Minibinder mutations against a Peptidase M15C domain-containing protein

Target, a Peptidase M15C domain-containing protein: MNTNPINTSAAFSGNAQRLLYGRYGDPRTQGWENKWMTRWEIRKEFSWFPAAAIYIHKDFKPKLTAAFHELEAKGLHHEIKSFDGAFNIRYVRGSNSALSVHSWGAAIDMNAPENPLGTAGKWSQAFLETMLVNGIFCGQNWVGRKDPMHFALVNG

Starting minibinder: MEDPLDFLLEAAEKVARGKMSRRAFRELLYKTVGENPDVLSLEEGRELLRRVLAAFREEVEARR

Predicted complex (target, then binder):
């Protein structure tokens, strides 16, 4: 195995990855998950959510909480049909080196069956605007290849 | 240093005048907010962004 500084730097080469690394460090290090991750029993707070609990970054939870309350107030929460993943230390698709933002627990996937990678996506703009004002970015609004299931603490 | 939210408000006015598409505005919004994460760090910044989005939505509805 070759672990040199260039490979480590490549893992954080995207703008989103650089922000997450600078703020939280490398999620692959010993003890990182204990410091930064939380298991959130989300359905106790939002009975309509498709999963009983999710494992996400501690700083992501309060933003999702605020966003989900606002979605409820607007009736937009009905758009959420499935929870399809969150924390997963892995490379971005097509890369041997760049970490997915899911590696920091800083992204969740919702409605993957309706919103596959590379499609235009089906979220209403009101839904996406509600998420954005609460600090949450969706891959439906990306310029290039879209990932409409993907919601993250950073734009990436 | 230019204020990112003033920039976005100006862009919303361009949409109203037909000088920018709604799709182009949404892409610019994501790019600008994503590159300036501090815009959402204070309630004041979040409130200004809500006003930008409300202005944009109001302009779109007025053109129906």
């Amino acid at each position: 195995m070759n672990t040199n500084p260039i490979n480590t730097s490549a893992a954080f080469s995207g703008n989103a990855q650089r922000l997450l690394y600078g703020r939280y460090g490398d999620p692959r290090t010993q003890g990182w998950e204990n410091k930064w991750m939380t298991r959130w029993e989300i359905r106790k707070e939002f009975s309509w959510f498709p999963a009983a609990a999710i494992y996400i970054h501690k700083d992501f939870k309060p933003k999702l909480t605020a966003a989900f309350h606002e979605l409820e107030a607007k009736g937009l929460h009905h758009e959420i049909k499935s929870f399809d993943g969150a924390f997963n230390i892995r490379y971005v698709r097509g890369s041997n080196s760049a970490l997915s933002v899911h590696s920091w627990g800083a992204a969740i996937d919702m409605n993957a069956p309706e919103n596959p990678l590379g499609t235009a996506g089906k979220w209403s703009q009101a839904f996406l605007e509600t998420m954005l004002v609460n600090g949450i970015f969706c891959g439906q609004n990306w310029v290039g290849r879209k990932d409409p299931m993907h919601f993250a603490l950073v734009n990436g | 240093m230019e204020d990112p939210l003033d920039f976005l408000l100006e862009a919303a006015e361009k949409v109203a005048r037909g000088k920018m598409s709604r799709r182009a505005f949404r892409e610019l919004l994501y790019k600008t907010v994503g590159e300036n994460p501090d815009v959402l760090s204070l309630e004041e910044g979040r409130e200004l962004l809500r006003r930008v989005l409300a202005a944009f939505r109001e302009e779109v509805e007025a053109r129906r």

All structures and binding changes here were predicted by computation, and none were measured.

The binder bearing F56L was predicted to stick to the target about as well as the starting design, which remained the baseline. Neither Phe56, on the binder's helix 3, nor its leucine replacement made steady contact with the target, which probably explains why the ring was dispensable.

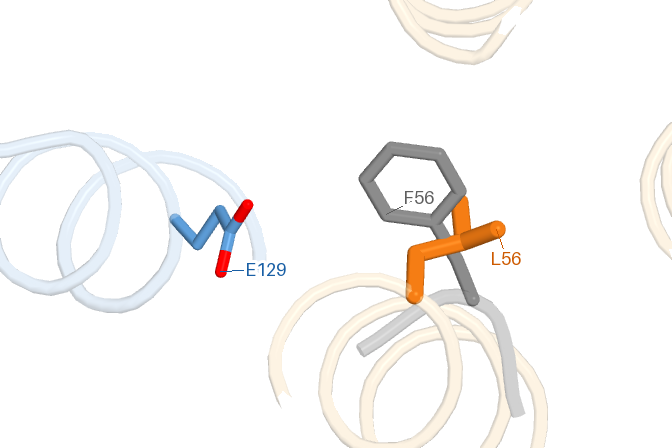
F56L near target Glu129, with the old side chain in gray, the new one in orange and the target's residues in blue. Here and below, any dashes link polar atoms that lie close in one sampled model; the description keeps to bonds found in a majority of the models.

Bearing the L29F substitution, the binder was expected to bind less strongly. Leu29 on helix 2 had rested against target Leu132, whereas the phenylalanine variant could not be placed reliably on the target. The spot may have had too little room for a rigid aromatic ring.

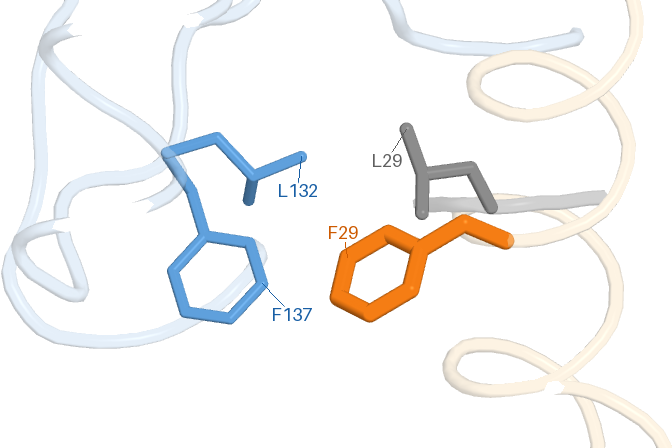
L29F with target Leu132 and Phe137.

The S41D variant, modelled in complex with the target, was seemingly a stronger binder and became the baseline. Ser41, in a binder loop, had no steady partner, while aspartate just grazed target Arg23. Opposite charges attract even without close packing, so the benefit was plausibly electrostatic.

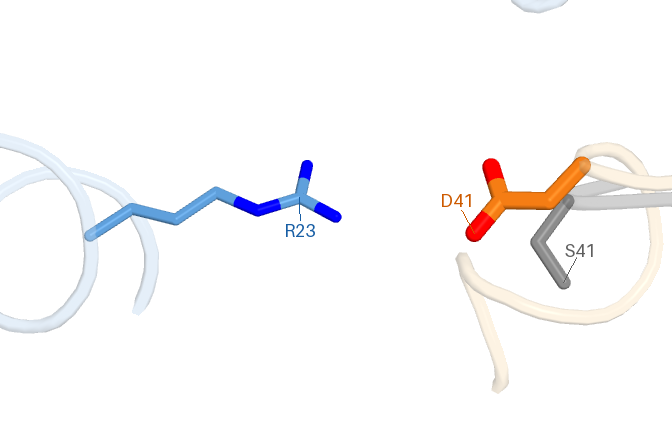
S41D with target Arg23.

The binder bearing R50I was predicted to stick worse than the baseline. Arg50 on helix 3 had formed a salt bridge with target Glu70 while leaning on target Val133. Isoleucine kept only the packing. Binder Arg46 gained a hydrogen bond to the Val133 backbone, but this apparently did not make up for the missing charge pair.

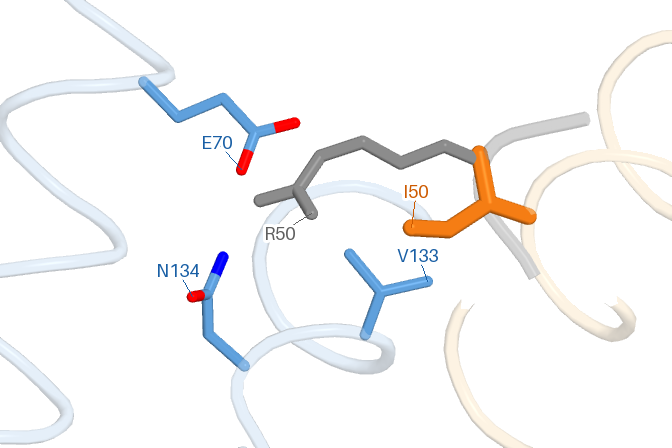
R50I with target Glu70, Val133 and Asn134.

Bearing L29R+R50H, the binder was computed to bind far less strongly. No reliable complex emerged to compare with the old contacts, Leu29 on target Leu132 and Arg50 on target Glu70 and Val133. Arginine would put a charge in a greasy spot, and the shorter, mostly neutral histidine would pair poorly with glutamate. Either mutation, or both, could have been responsible.

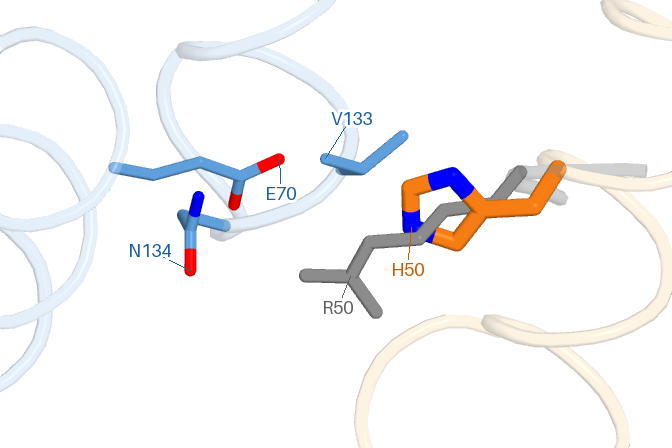
R50H with target Glu70, Val133 and Asn134.

The R26M variant, modelled with the target, appeared to be a weaker binder. Arg26 on helix 2 had lain against target Gln125, while methionine only brushed target Leu132 and Asn141. A settled contact with a polar neighbor seemed to have been traded for marginal ones.

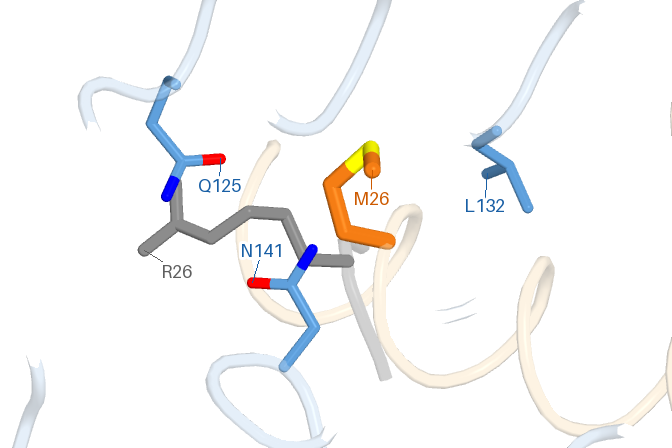
R26M with target Gln125, Leu132 and Asn141.

The binder bearing E27S was predicted to stick about as well as the baseline, and the mutation was not kept. Glu27 on helix 2 had packed against target Val143, which the shorter serine hardly reached. Valine offers a carboxylate no charged partner, so that contact was probably worth little.

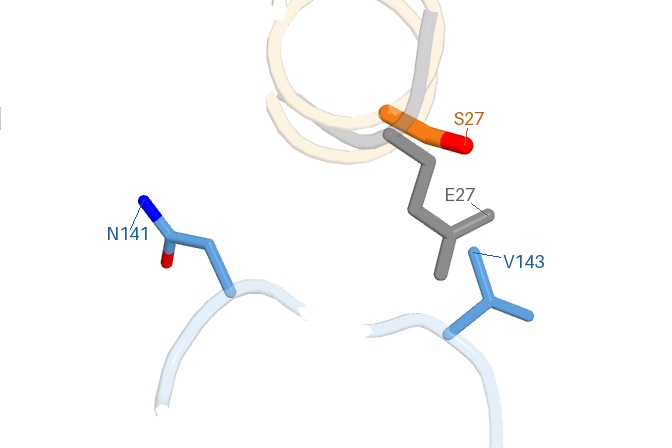
E27S with target Asn141 and Val143.

Bearing the V33L substitution, the binder was expected to bind more strongly. Val33 on helix 2 had touched only target Phe137, but leucine, longer by a carbon, reached target Leu132 as well and likely filled this hydrophobic patch better. Binder Gly34 also gained a backbone hydrogen bond to target Asn15, and binder Pro37 settled against Phe137. V33L joined S41D in the baseline.

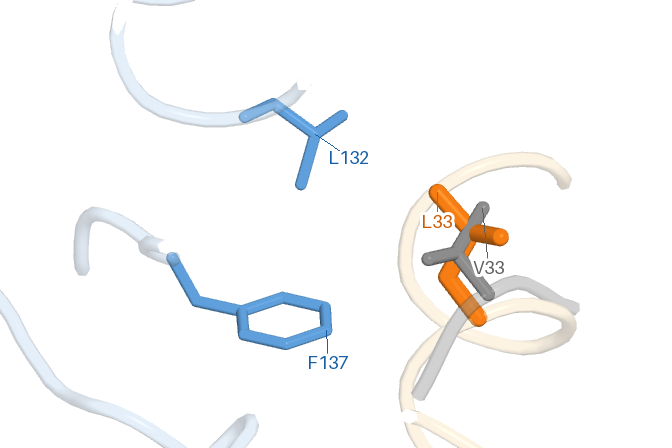
V33L with target Leu132 and Phe137.

The L53Y variant, modelled in the complex, seemed much the same as a binder, so the baseline kept leucine. Leu53 on helix 3 had rested on target Glu129. Tyrosine preserved that contact and extended to target Val133, which suggested room for a larger side chain but little reward for it.

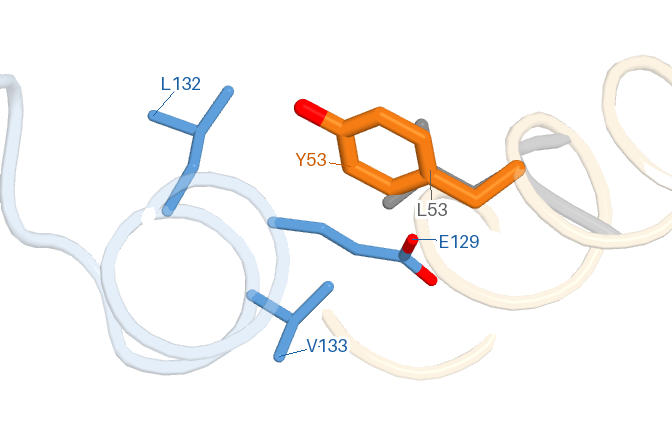
L53Y with target Glu129, Leu132 and Val133.

The binder bearing L33Q was predicted to stick far worse than the baseline. Leu33 had covered target Leu132 and Phe137, and with glutamine the binder's placement became uncertain. The two side chains are similar in size, so the likelier problem was a polar amide facing groups that offered it no good hydrogen bond.

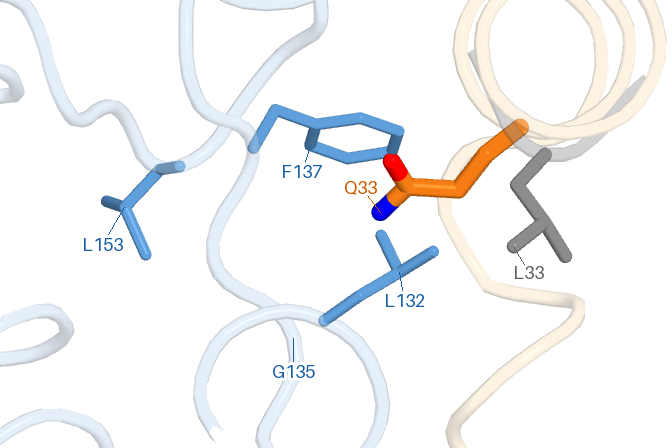
L33Q laid onto the earlier design's pose, with target Leu132, Gly135, Phe137 and Leu153.

Bearing the Y30M substitution, the binder was computed to bind much less strongly. Tyr30 on helix 2 had nestled among target Leu132, Phe137, Cys138 and Asn141 and hydrogen-bonded to the Cys138 backbone. Methionine lost both interactions with Cys138, though it kept the other packing and the bond from its own backbone to target Asn155. Binder Arg26 also came off target Gln125, and binder Pro37 off Phe137. A flexible hydrophobic chain apparently could not replace a rigid ring tipped with a hydroxyl.

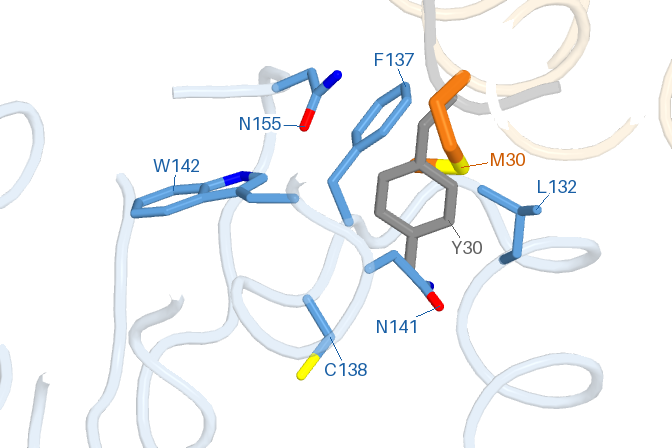
Y30M with target Leu132, Phe137, Cys138, Asn141, Trp142 and Asn155.

The D41S variant, modelled with the target, was seemingly a weaker binder. In the current baseline, Asp41 formed salt bridges with target Arg23 and Lys63, and returning to serine removed them. Binder Asp38 lost its own bridge to that arginine, while binder Gly34 and Pro37 parted from target Asn15 and Phe137, respectively. This supported the idea that an acidic loop suited this basic part of the target.

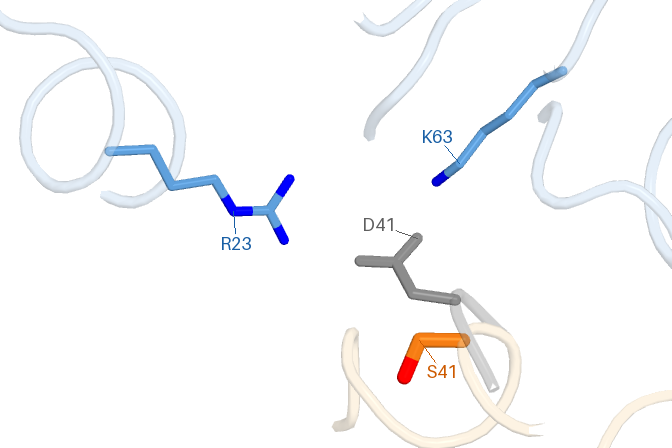
D41S with target Arg23 and Lys63.

The binder bearing L33D was predicted to stick far worse than the baseline. Unlike leucine, aspartate made no steady contact with target Leu132 or Phe137, probably because stripping water from a charge is costly against a nonpolar surface. The interface shifted, with binder Arg22, Arg26 and Tyr30 picking up target Glu129, Asn141 and Trp142, respectively. Meanwhile binder Tyr30, Pro37 and Leu40 lost their packing against target Cys138, Phe137 and Gly135.

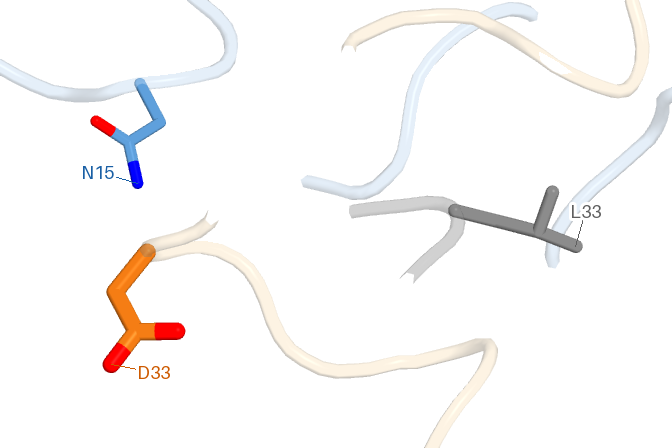
L33D with target Asn15, the old binder laid onto the new pose.

Bearing the L53G substitution, the binder was expected to bind far less strongly. Glycine scarcely reached target Glu129, where leucine had packed, and it may also have loosened helix 3. Binder Arg26 gained a hydrogen bond to target Gln125, but binder Pro37 left target Phe137, and binder Arg57 ended up near the like charge of target Lys74.

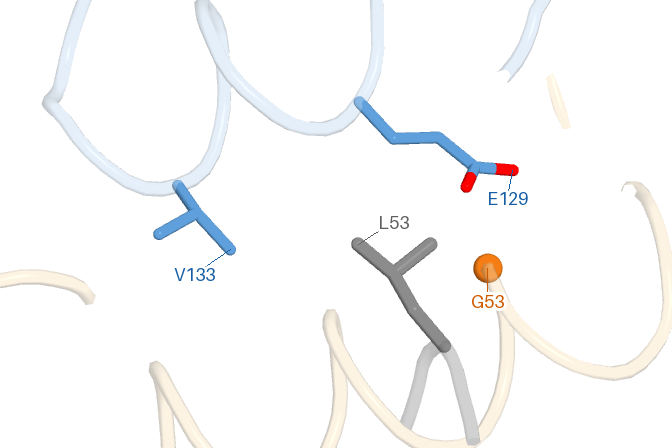
L53G with target Glu129 and Val133.

The R46I variant, modelled with the target, appeared to be a much weaker binder and had no dependable bound arrangement. Arg46 on helix 3 had only skimmed target Val133, so its contacts did not explain so large an effect.

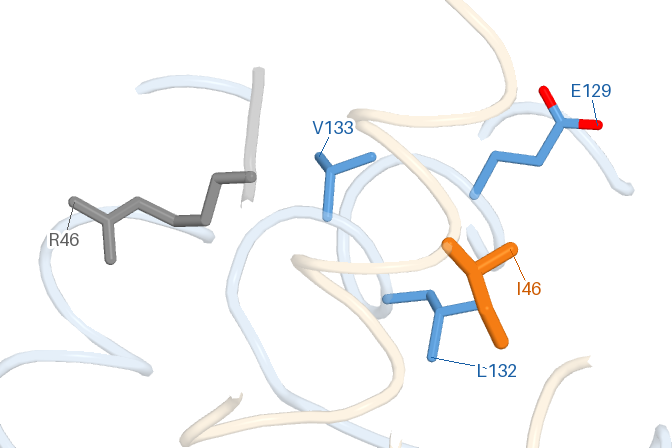
R46I laid onto the earlier design's pose, with target Glu129, Leu132 and Val133.

The binder bearing R50I, this time with Leu33 in place, was predicted to stick worse than the baseline. Isoleucine again stayed on target Val133 but gave up the salt bridge to target Glu70, and binder Asp41 lost its bridge to target Arg23. In both backgrounds, packing alone seemed unable to match arginine.

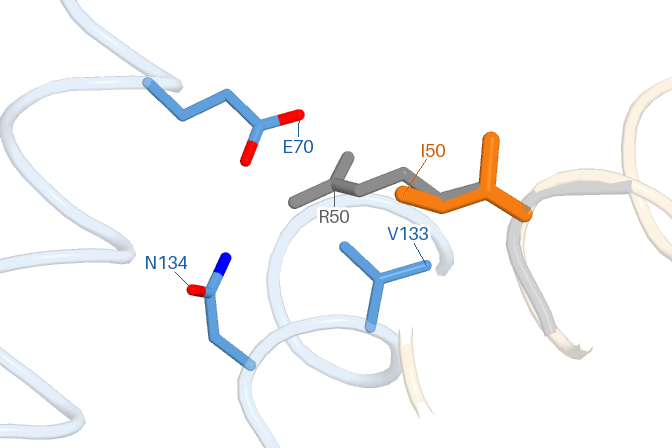
R50I with target Glu70, Val133 and Asn134.

Bearing the L53K substitution, the binder was computed to bind much less strongly. Since Leu53 lay against target Glu129, lysine might have offered a salt bridge, yet no convincing complex formed. Repulsion from target Lys74 or the cost of partly burying a charge could have contributed, consistent with uncharged tyrosine being tolerated.

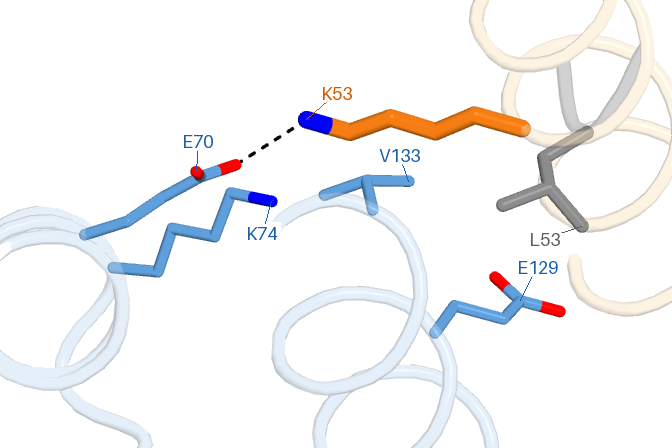
L53K with target Glu70, Lys74, Glu129 and Val133.

The L40F variant, modelled in the complex, was seemingly a weaker binder. Leu40 in the binder's loop had sat on target Gly135, and phenylalanine added target Leu132 and Phe137. However, binder Gly34, Pro37 and Asp41 lost their respective contacts with target Asn15, Phe137 and Lys63. The ring may have won its extra packing by displacing its neighbors.

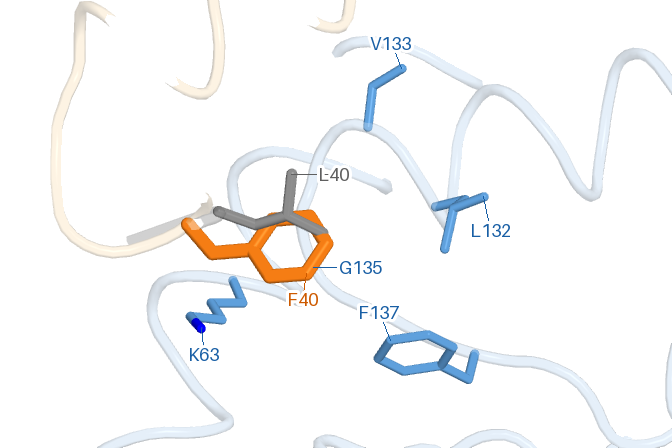
L40F with target Lys63, Leu132, Val133, Gly135 and Phe137.

The binder bearing R26Q+R46K was predicted to stick better than the baseline, and both mutations were kept. Gln26 lay against target Asn141 where arginine had used target Gln125, and Lys46 packed against target Val133, which arginine had only skimmed. The binder's own Arg23 now rested on target Val143 and hydrogen-bonded to its backbone, while binder Tyr30 traded packing on target Cys138 for target Trp142. Binder Gly34 and Pro37 let go of target Asn15 and Phe137. The helices may have seated better overall, but neither mutation was tried alone, so neither could be given the credit.

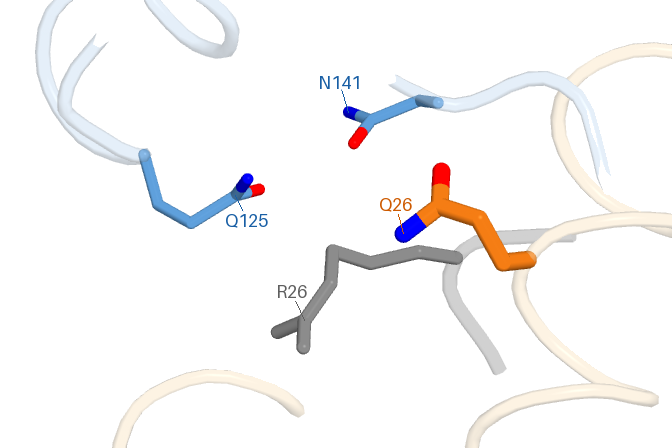
R26Q with target Gln125 and Asn141.

The best design overall carried R26Q+V33L+S41D+R46K. It was predicted to bind far better than the starting design, and its interface was modelled with confidence.

Final minibinder: MEDPLDFLLEAAEKVARGKMSRRAFQELLYKTLGENPDVLDLEEGKELLRRVLAAFREEVEARR

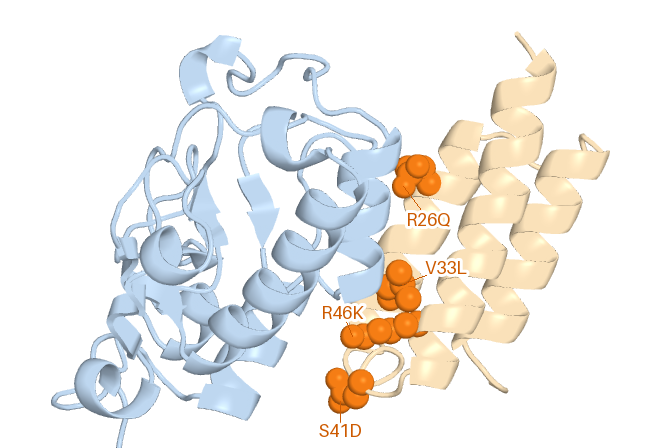
The whole final complex, with the target in pale blue, the binder in pale orange and the side chains that differ from the start as orange spheres.

For this target, the predictions favored a helix that covered the hydrophobic patch at target Leu132 and Phe137 with binder Leu29, Tyr30 and Leu33, the tyrosine also hydrogen-bonding to the backbone of target Cys138. Leucine was preferred over valine at binder position 33, and a polar or charged residue there was strongly disfavored, as was methionine at 30. Extra aromatic bulk at 29 or 40 also lowered predicted binding.

On the binder's helix 3, the predictions favored Arg50 to pair with target Glu70, and a sizeable uncharged residue at 53, where leucine or tyrosine served but glycine and lysine did not. Binder Leu49 on target Val133 and binder Arg57 paired with target Glu129 appeared in both the starting and final complexes, though neither was varied. Long basic side chains were preferred over isoleucine at binder position 46, and polar ones over methionine at 26, with Gln26 and Lys46 supported only as a pair.

The predictions also favored an acidic binder loop facing target Arg23 and Lys63. Binder Asp41 beat serine in both comparisons, although Asp38 supplied the loop's salt bridge in the final complex. Binder positions 27 and 56 each tolerated the smaller residue tried and appeared to carry little of the interface.